User: A methionine sits in a loop of this target, offering a flexible, greasy side chain to any partner. The protein is the biotin carboxyl carrier protein of acetyl-CoA carboxylase from Actinomycetes, possibly just one domain of it, and the design is an 86-residue minibinder.

Target: MADIVSPLPGIFYRKPGPGKPVFVEAGDTVEVGQTIGIVEIMKQFSEIRSSAAGVLAAFLVDDGGTVNPGDVIVTVTEN

Starting binder: SEAAEFRKTSELIWKFTQFLMNYPEQGDKAAFLEAFREMAEEVPEKEDFLKLIDLIEKDDVEAAEELLRRLIKDFQERWNAFLASQ

Predicted starting complex, target first:
Amino acid sequence: MADIVSPLPGIFYRKPGPGKPVFVEAGDTVEVGQTIGIVEIMKQFSEIRSSAAGVLAAFLVDDGGTVNPGDVIVTVTEN
Amino acid sequence: SEAAEFRKTSELIWKFTQFLMNYPEQGDKAAFLEAFREMAEEVPEKEDFLKLIDLIEKDDVEAAEELLRRLIKDFQERWNAFLASQ
């Protein structure tokens, strides 16, 4: 089980933009480097990328939720 | 811990961002800056945060926003380097 953490404080979003589908869902297979969400601070966006390959087990932060660096956003069940 | 130091710097970035979002209607500017200065003493980036304070004391909001955006980018780079070293 790998923890995927936020690099920055801000607001977490599951979508690349309004009206778009989420990047991934729980239960999806993800690869190392695959984008799972974004964090916004000062109108700048940073991608949150998986550091592990496997199945996305859970989102621990809601879409639009506030995060700090080191907060676990997603858990991945590693291959 | 190094991760705990990143969290302290992140908190300062976030607090100053929220302050700028409400500027100039944030109430007691002097009290915020005094508290912020005390928090900034606890991080290695304190000189950068002291520059933010100086800019706001001069009401140079545009320069403060520009500096804060640069500090965010610098923070991103250090965080990425930290992760790569793990």
């Amino acid at each position: 089980m790998a923890d995927i953490v936020s690099p920055l404080p801000g607001i977490f979003y599951r979508k690349p933009g309004p009206g778009k589908p989420v990047f991934v869902e729980a239960g999806d297979t993800v690869e190392v480097g695959q984008t799972i969400g974004i964090v916004e601070i000062m109108k700048q966006f940073s991608e949150i990328r998986s550091s592990a390959a496997g199945v996305l087990a859970a989102f621990l932060v809601d879409d639009g939720g506030t995060v700090n660096p080191g907060d676990v956003i997603v858990t991945v069940t590693e291959n | 811990s190094e991760a705990a130091e990143f969290r302290k710097t992140s908190e300062l970035i976030w607090k100053f961002t929220q302050f700028l979002m409400n500027y100039p209607e944030q109430g007691d500017k002097a009290a915020f800056l005094e508290a912020f200065r005390e928090m900034a003493e606890e991080v290695p980036e304190k000189e950068d945060f002291l520059k933010l304070i100086d800019l706001i004391e001069k009401d140079d909001v545009e320069a403060a926003e520009e500096l804060l955006r640069r500090l965010i980018k610098d923070f991103q780079e250090r965080w990425n380097a930290f992760l790569a070293s793990q």

How do the two meet?

Advisor: All structures and binding changes here come from computer modelling of the interface, and none is measured. The binder uses helices 1 and 4. Its Thr17, Glu65, Leu68, Arg69 and Ile72 surround that methionine, the target's Met42. Its Trp14, Phe75 and Trp79 lie along a mostly nonpolar stretch that includes target Pro7, Leu8 and Pro9.

User: The first step swaps a binder residue in helix 4, Arg69Leu. What happens?

Advisor: Predicted affinity is about the same. Leucine rests against target Met42 and Gln44 as arginine does, which suggests the positive charge is dispensable here. Small contact shifts elsewhere bring no net gain, so the starting design remains the current lead.

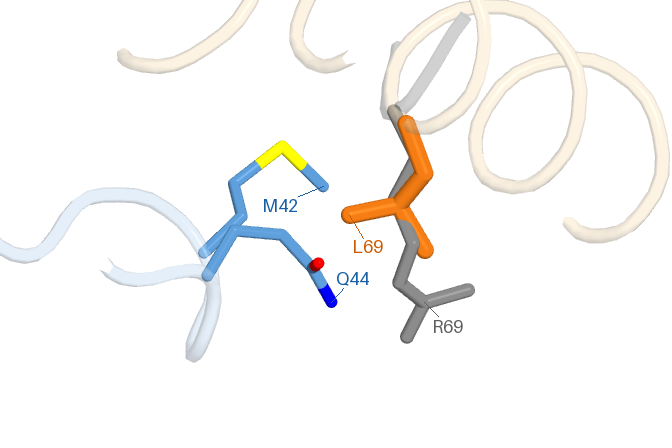
Arg69Leu beside target Met42 and Gln44, with the old side chain gray, the new one orange and target residues blue. These views use one predicted model apiece and draw its polar contacts as dashes; the text goes by what most predictions agree on, which may be fewer bonds.

User: What about Trp14Leu/Trp79Leu, one in each contacting helix?

Advisor: Predicted affinity decreases, and the complex has no reliable placement. In the current lead, Trp14 covers target Pro9, Gly10, Ile11, Ile41 and Thr66, while Trp79 covers Val5 and Pro7. Leucines may be too small to replace those broad rings, though either swap could be responsible.

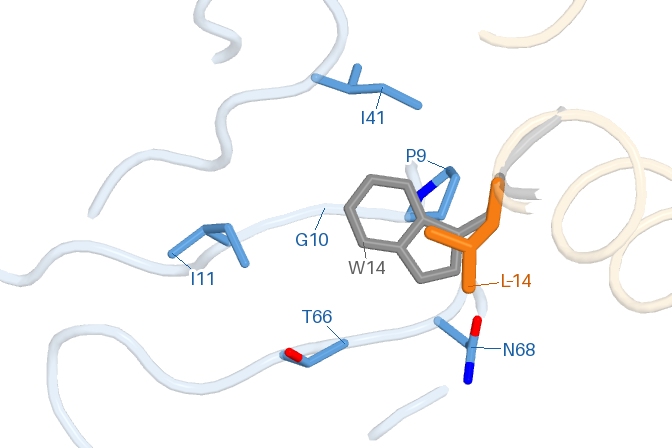
Trp14Leu, overlaid on the earlier pose, near target Pro9, Ile11 and Ile41.

User: And Glu65Trp/Phe75Ser, both in helix 4?

Advisor: The pair is predicted to be harmful, leaving the binding mode uncertain. Glu65 originally touches target Met42, and Phe75 lies against Leu8 and Pro69. Serine would give up that nonpolar cover and tryptophan might crowd Met42, but their effects cannot be separated.

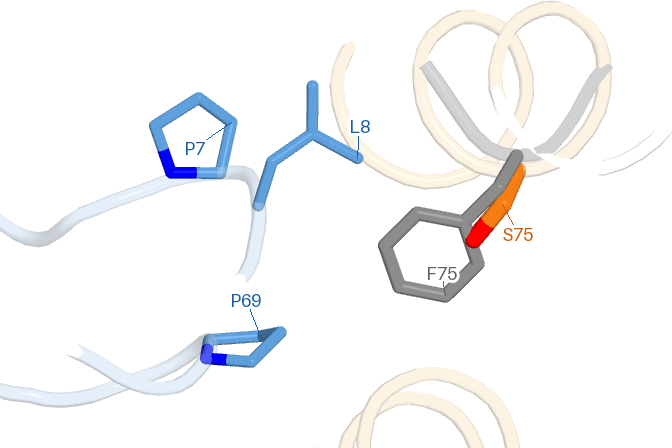
Phe75Ser, overlaid on the earlier pose, with target Pro7, Leu8 and Pro69.

User: How does Ser10Ala/Arg69Glu/Phe75Trp fare?

Advisor: Predicted affinity is lower, again without a dependable pose. The swaps remove a hydroxyl beside target Pro69, reverse a charge beside Met42 and Gln44, and enlarge the ring against Leu8. Any of these could unsettle the fit.

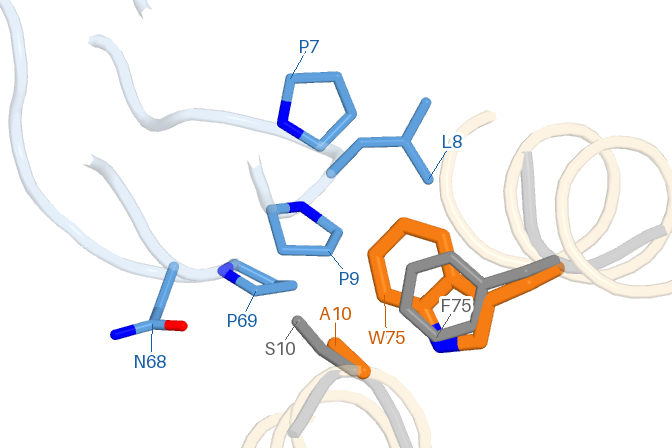
Phe75Trp and Ser10Ala, overlaid on the earlier pose, near target Pro7, Leu8 and Pro69.

User: Next is Ile72Ser/Lys73Glu, in the middle of helix 4.

Advisor: This is predicted to be harmful, and no clear docking emerges. Ile72 normally nestles among target Leu8, Ile41 and Met42, whereas Lys73 has no stable contact. A small polar serine in that greasy hollow is the likelier cause, although it is not tested alone.

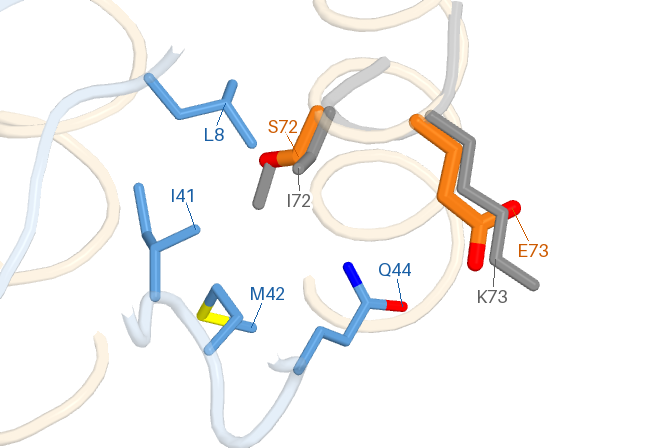
Ile72Ser and Lys73Glu, overlaid on the earlier pose, with target Leu8, Ile41, Met42 and Gln44.

User: What does Arg7Val/Ile72Tyr do?

Advisor: Predicted affinity decreases, with the binder's position unresolved. Arg7, in helix 1, only grazes target Asn68 and Pro69, so suspicion falls on tyrosine being too bulky for the hollow. Both variants at position 72 are consistent with a need for a medium-sized aliphatic side chain.

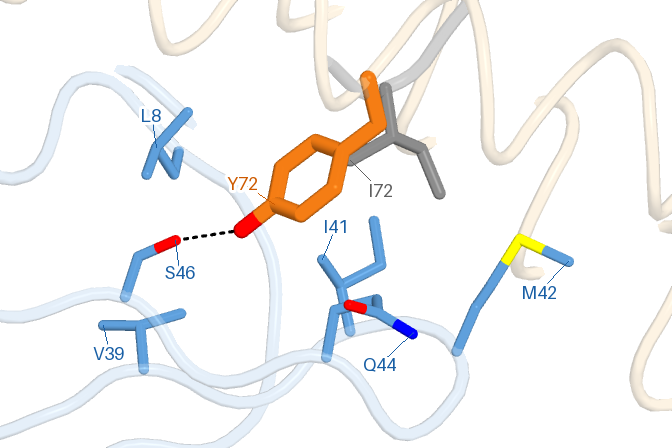
Ile72Tyr among target Leu8, Val39, Ile41 and Met42.

User: What about Trp79Tyr, toward the end of helix 4?

Advisor: Predicted affinity increases. Tyrosine keeps the contact with target Pro7 and gives up Val5, while binder Gln76 shifts from target Leu8 to Ser46. Aromatic rings sit well against proline, and the smaller one may let the helix settle better, though the contacts alone do not explain the gain. This becomes the current lead.

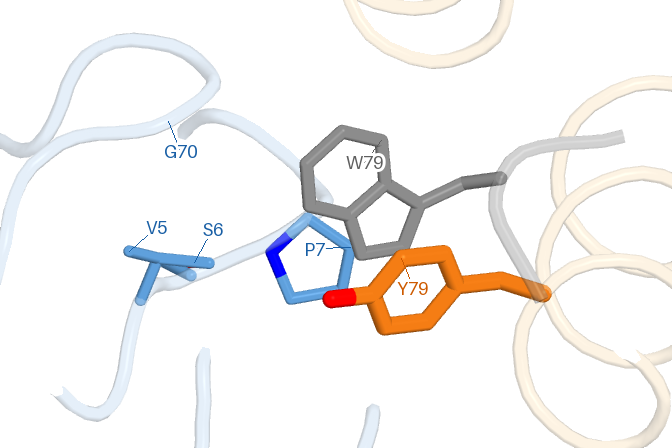
Trp79Tyr near target Val5 and Pro7.

User: Then comes Trp14Tyr/Leu83Ile.

Advisor: The pair is predicted to be helpful. In the current lead, Trp14 lies on target Pro9 and hydrogen-bonds to Asn68; tyrosine keeps only the proline contact. At the tip of helix 4, Ile83 reaches target Ser51, which leucine does not steadily touch. That added packing may contribute, and both swaps carry forward.

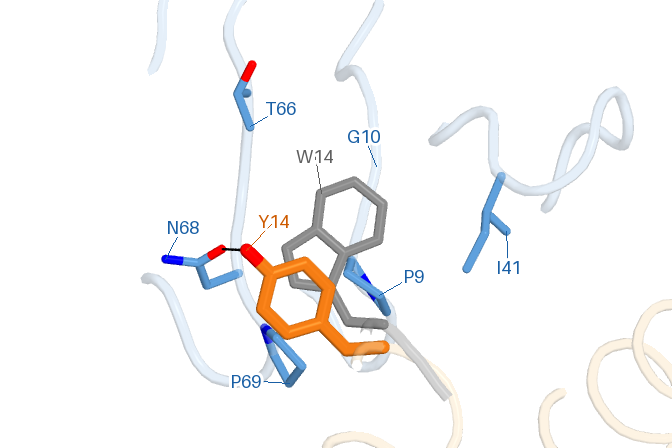
Trp14Tyr near target Pro9, Asn68 and Pro69.

User: How about Arg78Lys/Asn80Tyr, both in helix 4?

Advisor: Predicted affinity is much higher. Asn80 merely brushes target Arg49, but tyrosine packs against Pro7, Ile48 and Arg49 and hydrogen-bonds to the Arg49 backbone. Binder Gln76 also gains a hydrogen bond to the backbone of target Glu47. Position 78 has no steady contact either way, so the tyrosine's reach onto this strand probably explains the gain. Both swaps join the current lead.

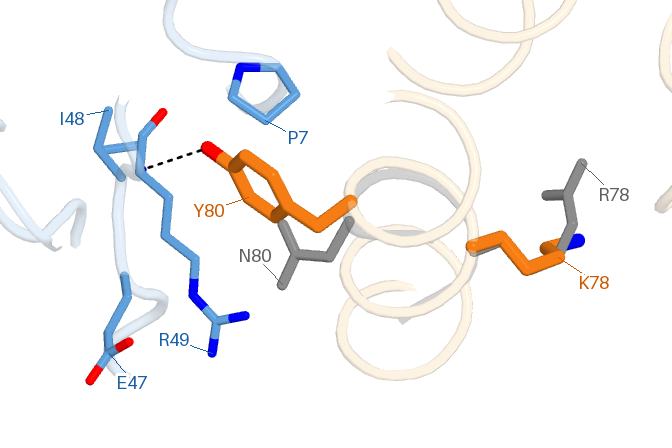
Asn80Tyr and Arg78Lys, with target Pro7, Glu47, Ile48 and Arg49.

User: What follows from Ile83Asn?

Advisor: Predicted affinity decreases. Asparagine loses isoleucine's contact with target Ser51. Since this swap stands alone, it suggests that a branched nonpolar side chain is useful at this edge, even opposite a polar residue. Ile83 stays.

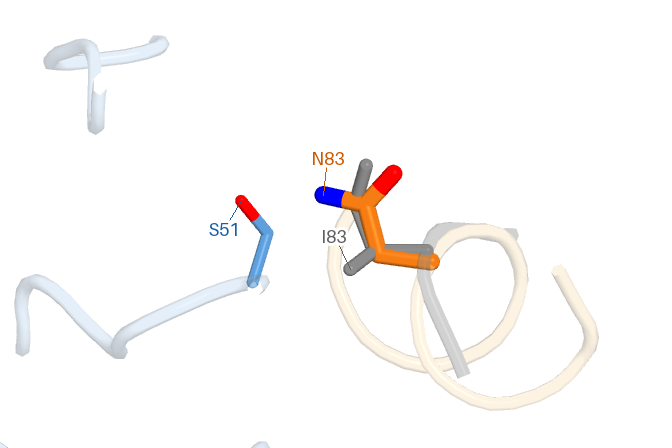
Ile83Asn beside target Ser51.

User: And Gln26Glu/Glu65Ile/Leu68Phe, spanning a binder loop and helix 4?

Advisor: Together they are predicted to be very harmful. Position 26 stays clear of the target. Ile65 and Phe68 still touch target Met42, and binder Leu20 joins them, but Arg69 loses its packing there. Reshaping the cradle around the methionine may spoil its fit despite the added hydrophobicity, though no single swap can be blamed.

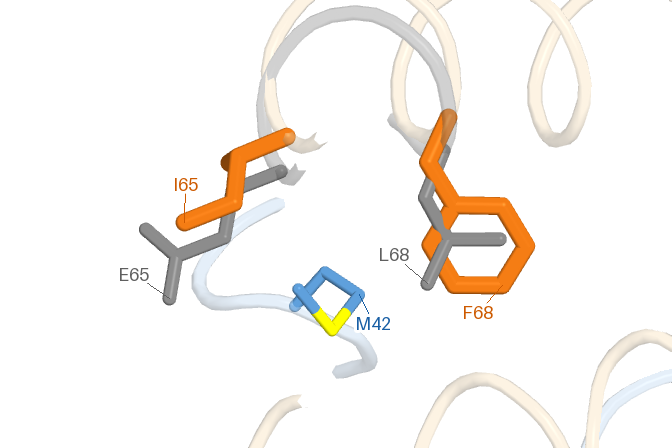
Glu65Ile and Leu68Phe around target Met42.

User: What about Gln26Asp/Tyr79Trp/Tyr80Glu?

Advisor: Predicted affinity is far lower. Glu80 forms a salt bridge with target Arg49 but gives up tyrosine's packing and backbone hydrogen bond. An exposed ion pair is probably poor compensation, since water competes for both charges. Trp79 regains target Val5 but undoes an earlier favorable swap, and Asp26 makes no stable contact.

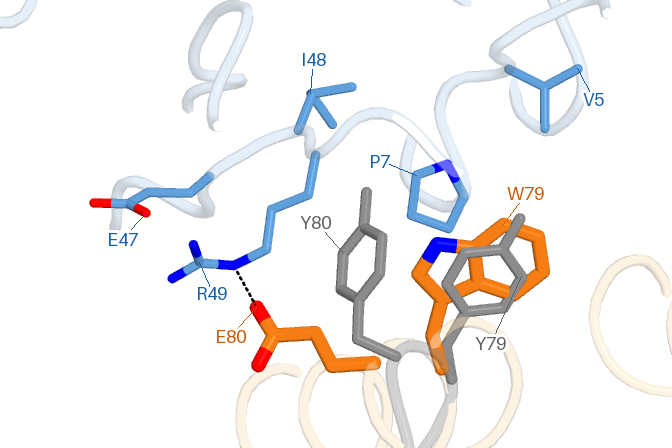
Tyr80Glu and Tyr79Trp near target Val5, Pro7, Ile48 and Arg49.

User: How does Glu65Leu/Lys73Ile/Tyr80Leu turn out?

Advisor: Predicted affinity decreases sharply. Leu80 retains only packing on target Arg49, losing Pro7, Ile48 and the hydrogen bond. Leu65 still meets Met42, and position 73 still just skims Gln44, but binder Arg69 loses its packing and backbone hydrogen bond with Gln44. Both ends of the interface change, so the cost may be shared.

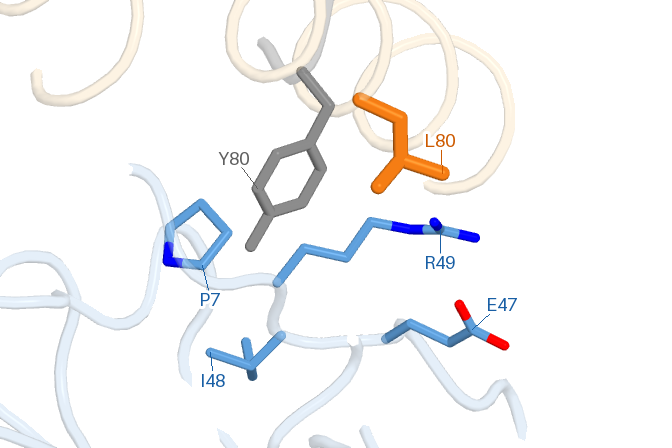
Tyr80Leu with target Pro7, Ile48 and Arg49.

User: Next is Glu5Asn/Met21Gln/Gln76Met, across helices 1 and 4.

Advisor: This step is predicted to be helpful. Positions 5 and 21 have no steady target contact before or after. Gln76 hydrogen-bonds to target Ser46 and the Glu47 backbone; methionine trades those bonds for packing across Pro7, Leu8 and Ser46, while binder Tyr80 leaves Pro7. Covering this largely nonpolar patch plausibly outweighs the lost bonds, though Met76 is not isolated. All three swaps enter the current lead.

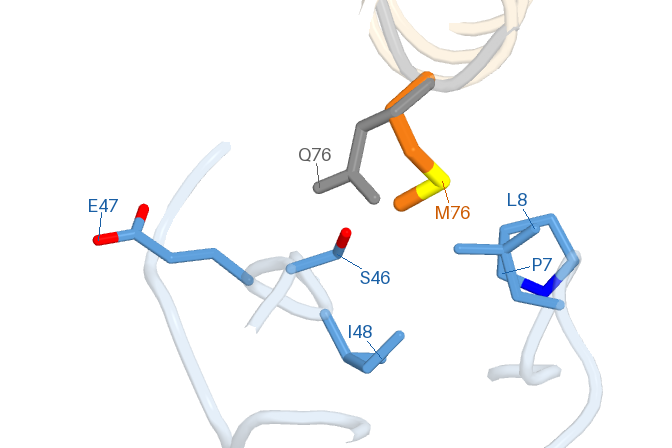
Gln76Met near target Pro7, Leu8, Ser46 and Glu47.

User: What about Phe6Leu/Asp59Glu, in helix 1 and a loop?

Advisor: Predicted affinity is lower. Neither position has a steady target contact in either form, yet target Pro69 loses binder Ser10 and gains Tyr14. Helix 1 may shift slightly, but the contacts give no clear cause, and the swaps are dropped.

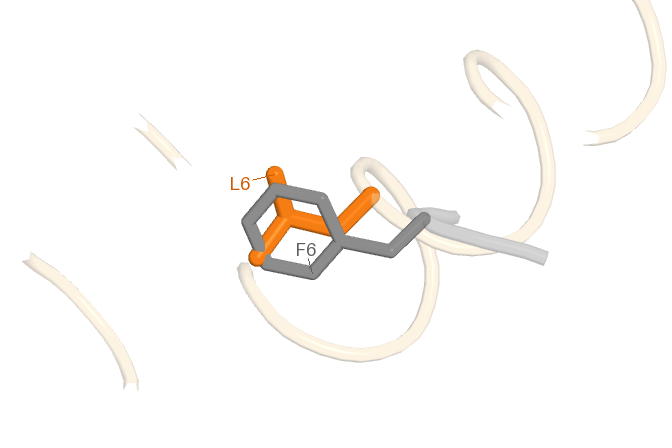
Phe6Leu, with no target residue close enough to draw.

User: What does Tyr80Phe do?

Advisor: It is predicted to be harmful. Phenylalanine still packs on target Ile48 and Arg49 and adds Pro7, but the hydrogen bond to the Arg49 backbone disappears. Binder Ser10 and Thr17 also lose contacts, including Ser10's bond to the target Pro7 backbone, while Ile13 and Met76 gain some. Only a hydroxyl is removed, so it appears to help hold the whole binder in register. Tyr80 stays.

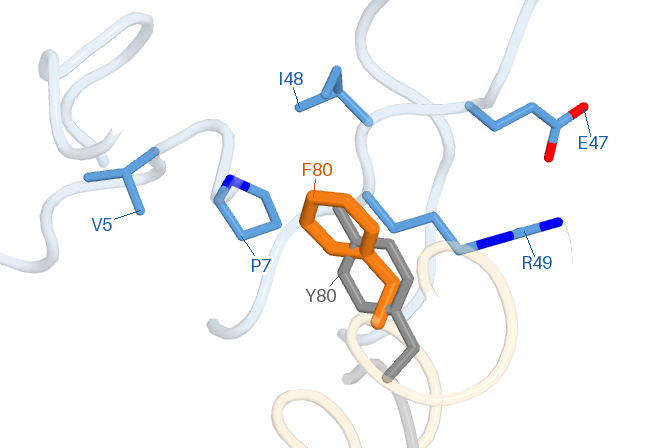
Tyr80Phe with target Pro7, Ile48 and Arg49.

User: And Ala4Leu/Asp74Ala, in helices 1 and 4?

Advisor: The pair is predicted to be harmless, with no real gain. Neither position engages the target before or after, so the current lead stands.

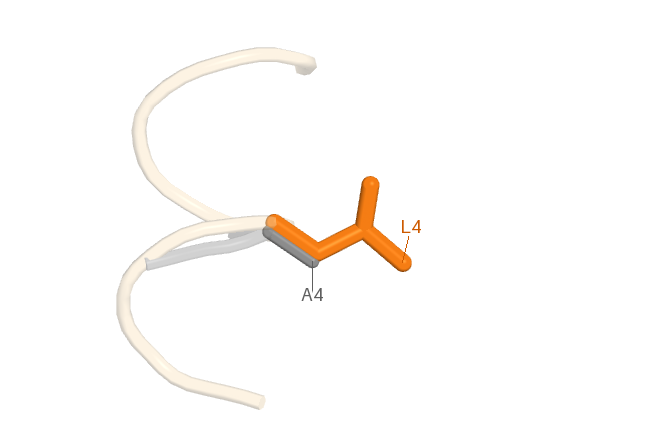
Ala4Leu, with no target residue near enough to show.

User: Which design comes out best overall?

Advisor: The one carrying Glu5Asn/Trp14Tyr/Met21Gln/Gln76Met/Arg78Lys/Trp79Tyr/Asn80Tyr/Leu83Ile. Its predicted affinity is far higher than the starting design's, and its interface is modelled with confidence.

Final binder: SEAANFRKTSELIYKFTQFLQNYPEQGDKAAFLEAFREMAEEVPEKEDFLKLIDLIEKDDVEAAEELLRRLIKDFMEKYYAFIASQ

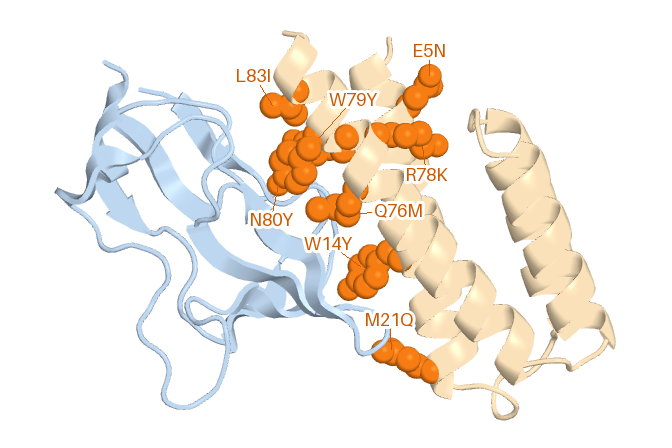
The final complex, with the target pale blue, the binder pale orange and side chains that differ from the start as orange spheres.

User: So what does this target want from a binder?

Advisor: The predictions favor close-fitting packing that runs from target Met42, across Pro7 and Leu8, to Arg49 and Ser51. The best-supported choice is tyrosine at binder position 80, with a ring for target Ile48 and Arg49 and a hydroxyl for the Arg49 backbone. Tyrosine is also preferred over tryptophan at 79, against target Pro7, and isoleucine over asparagine at 83, against Ser51.

With less certainty, because the swaps come in groups, they favor binder Met76 and Phe75 over target Pro7 and Leu8, an aromatic ring at 14 on Pro9, and Ile72 in the hollow formed by Leu8, Ile41 and Met42. Binder Thr17, Glu65, Leu68 and Arg69 complete the cradle for Met42, with leucine tolerated at 69 in the starting design. Binder Ser10 adds a hydrogen bond to the target Pro7 backbone.

The predictions argue against trading Tyr80 for a charge or a purely nonpolar side chain, making position 72 tiny or bulky, and adding grease around target Met42 without regard to shape. Even swaps away from the interface can lower predicted affinity.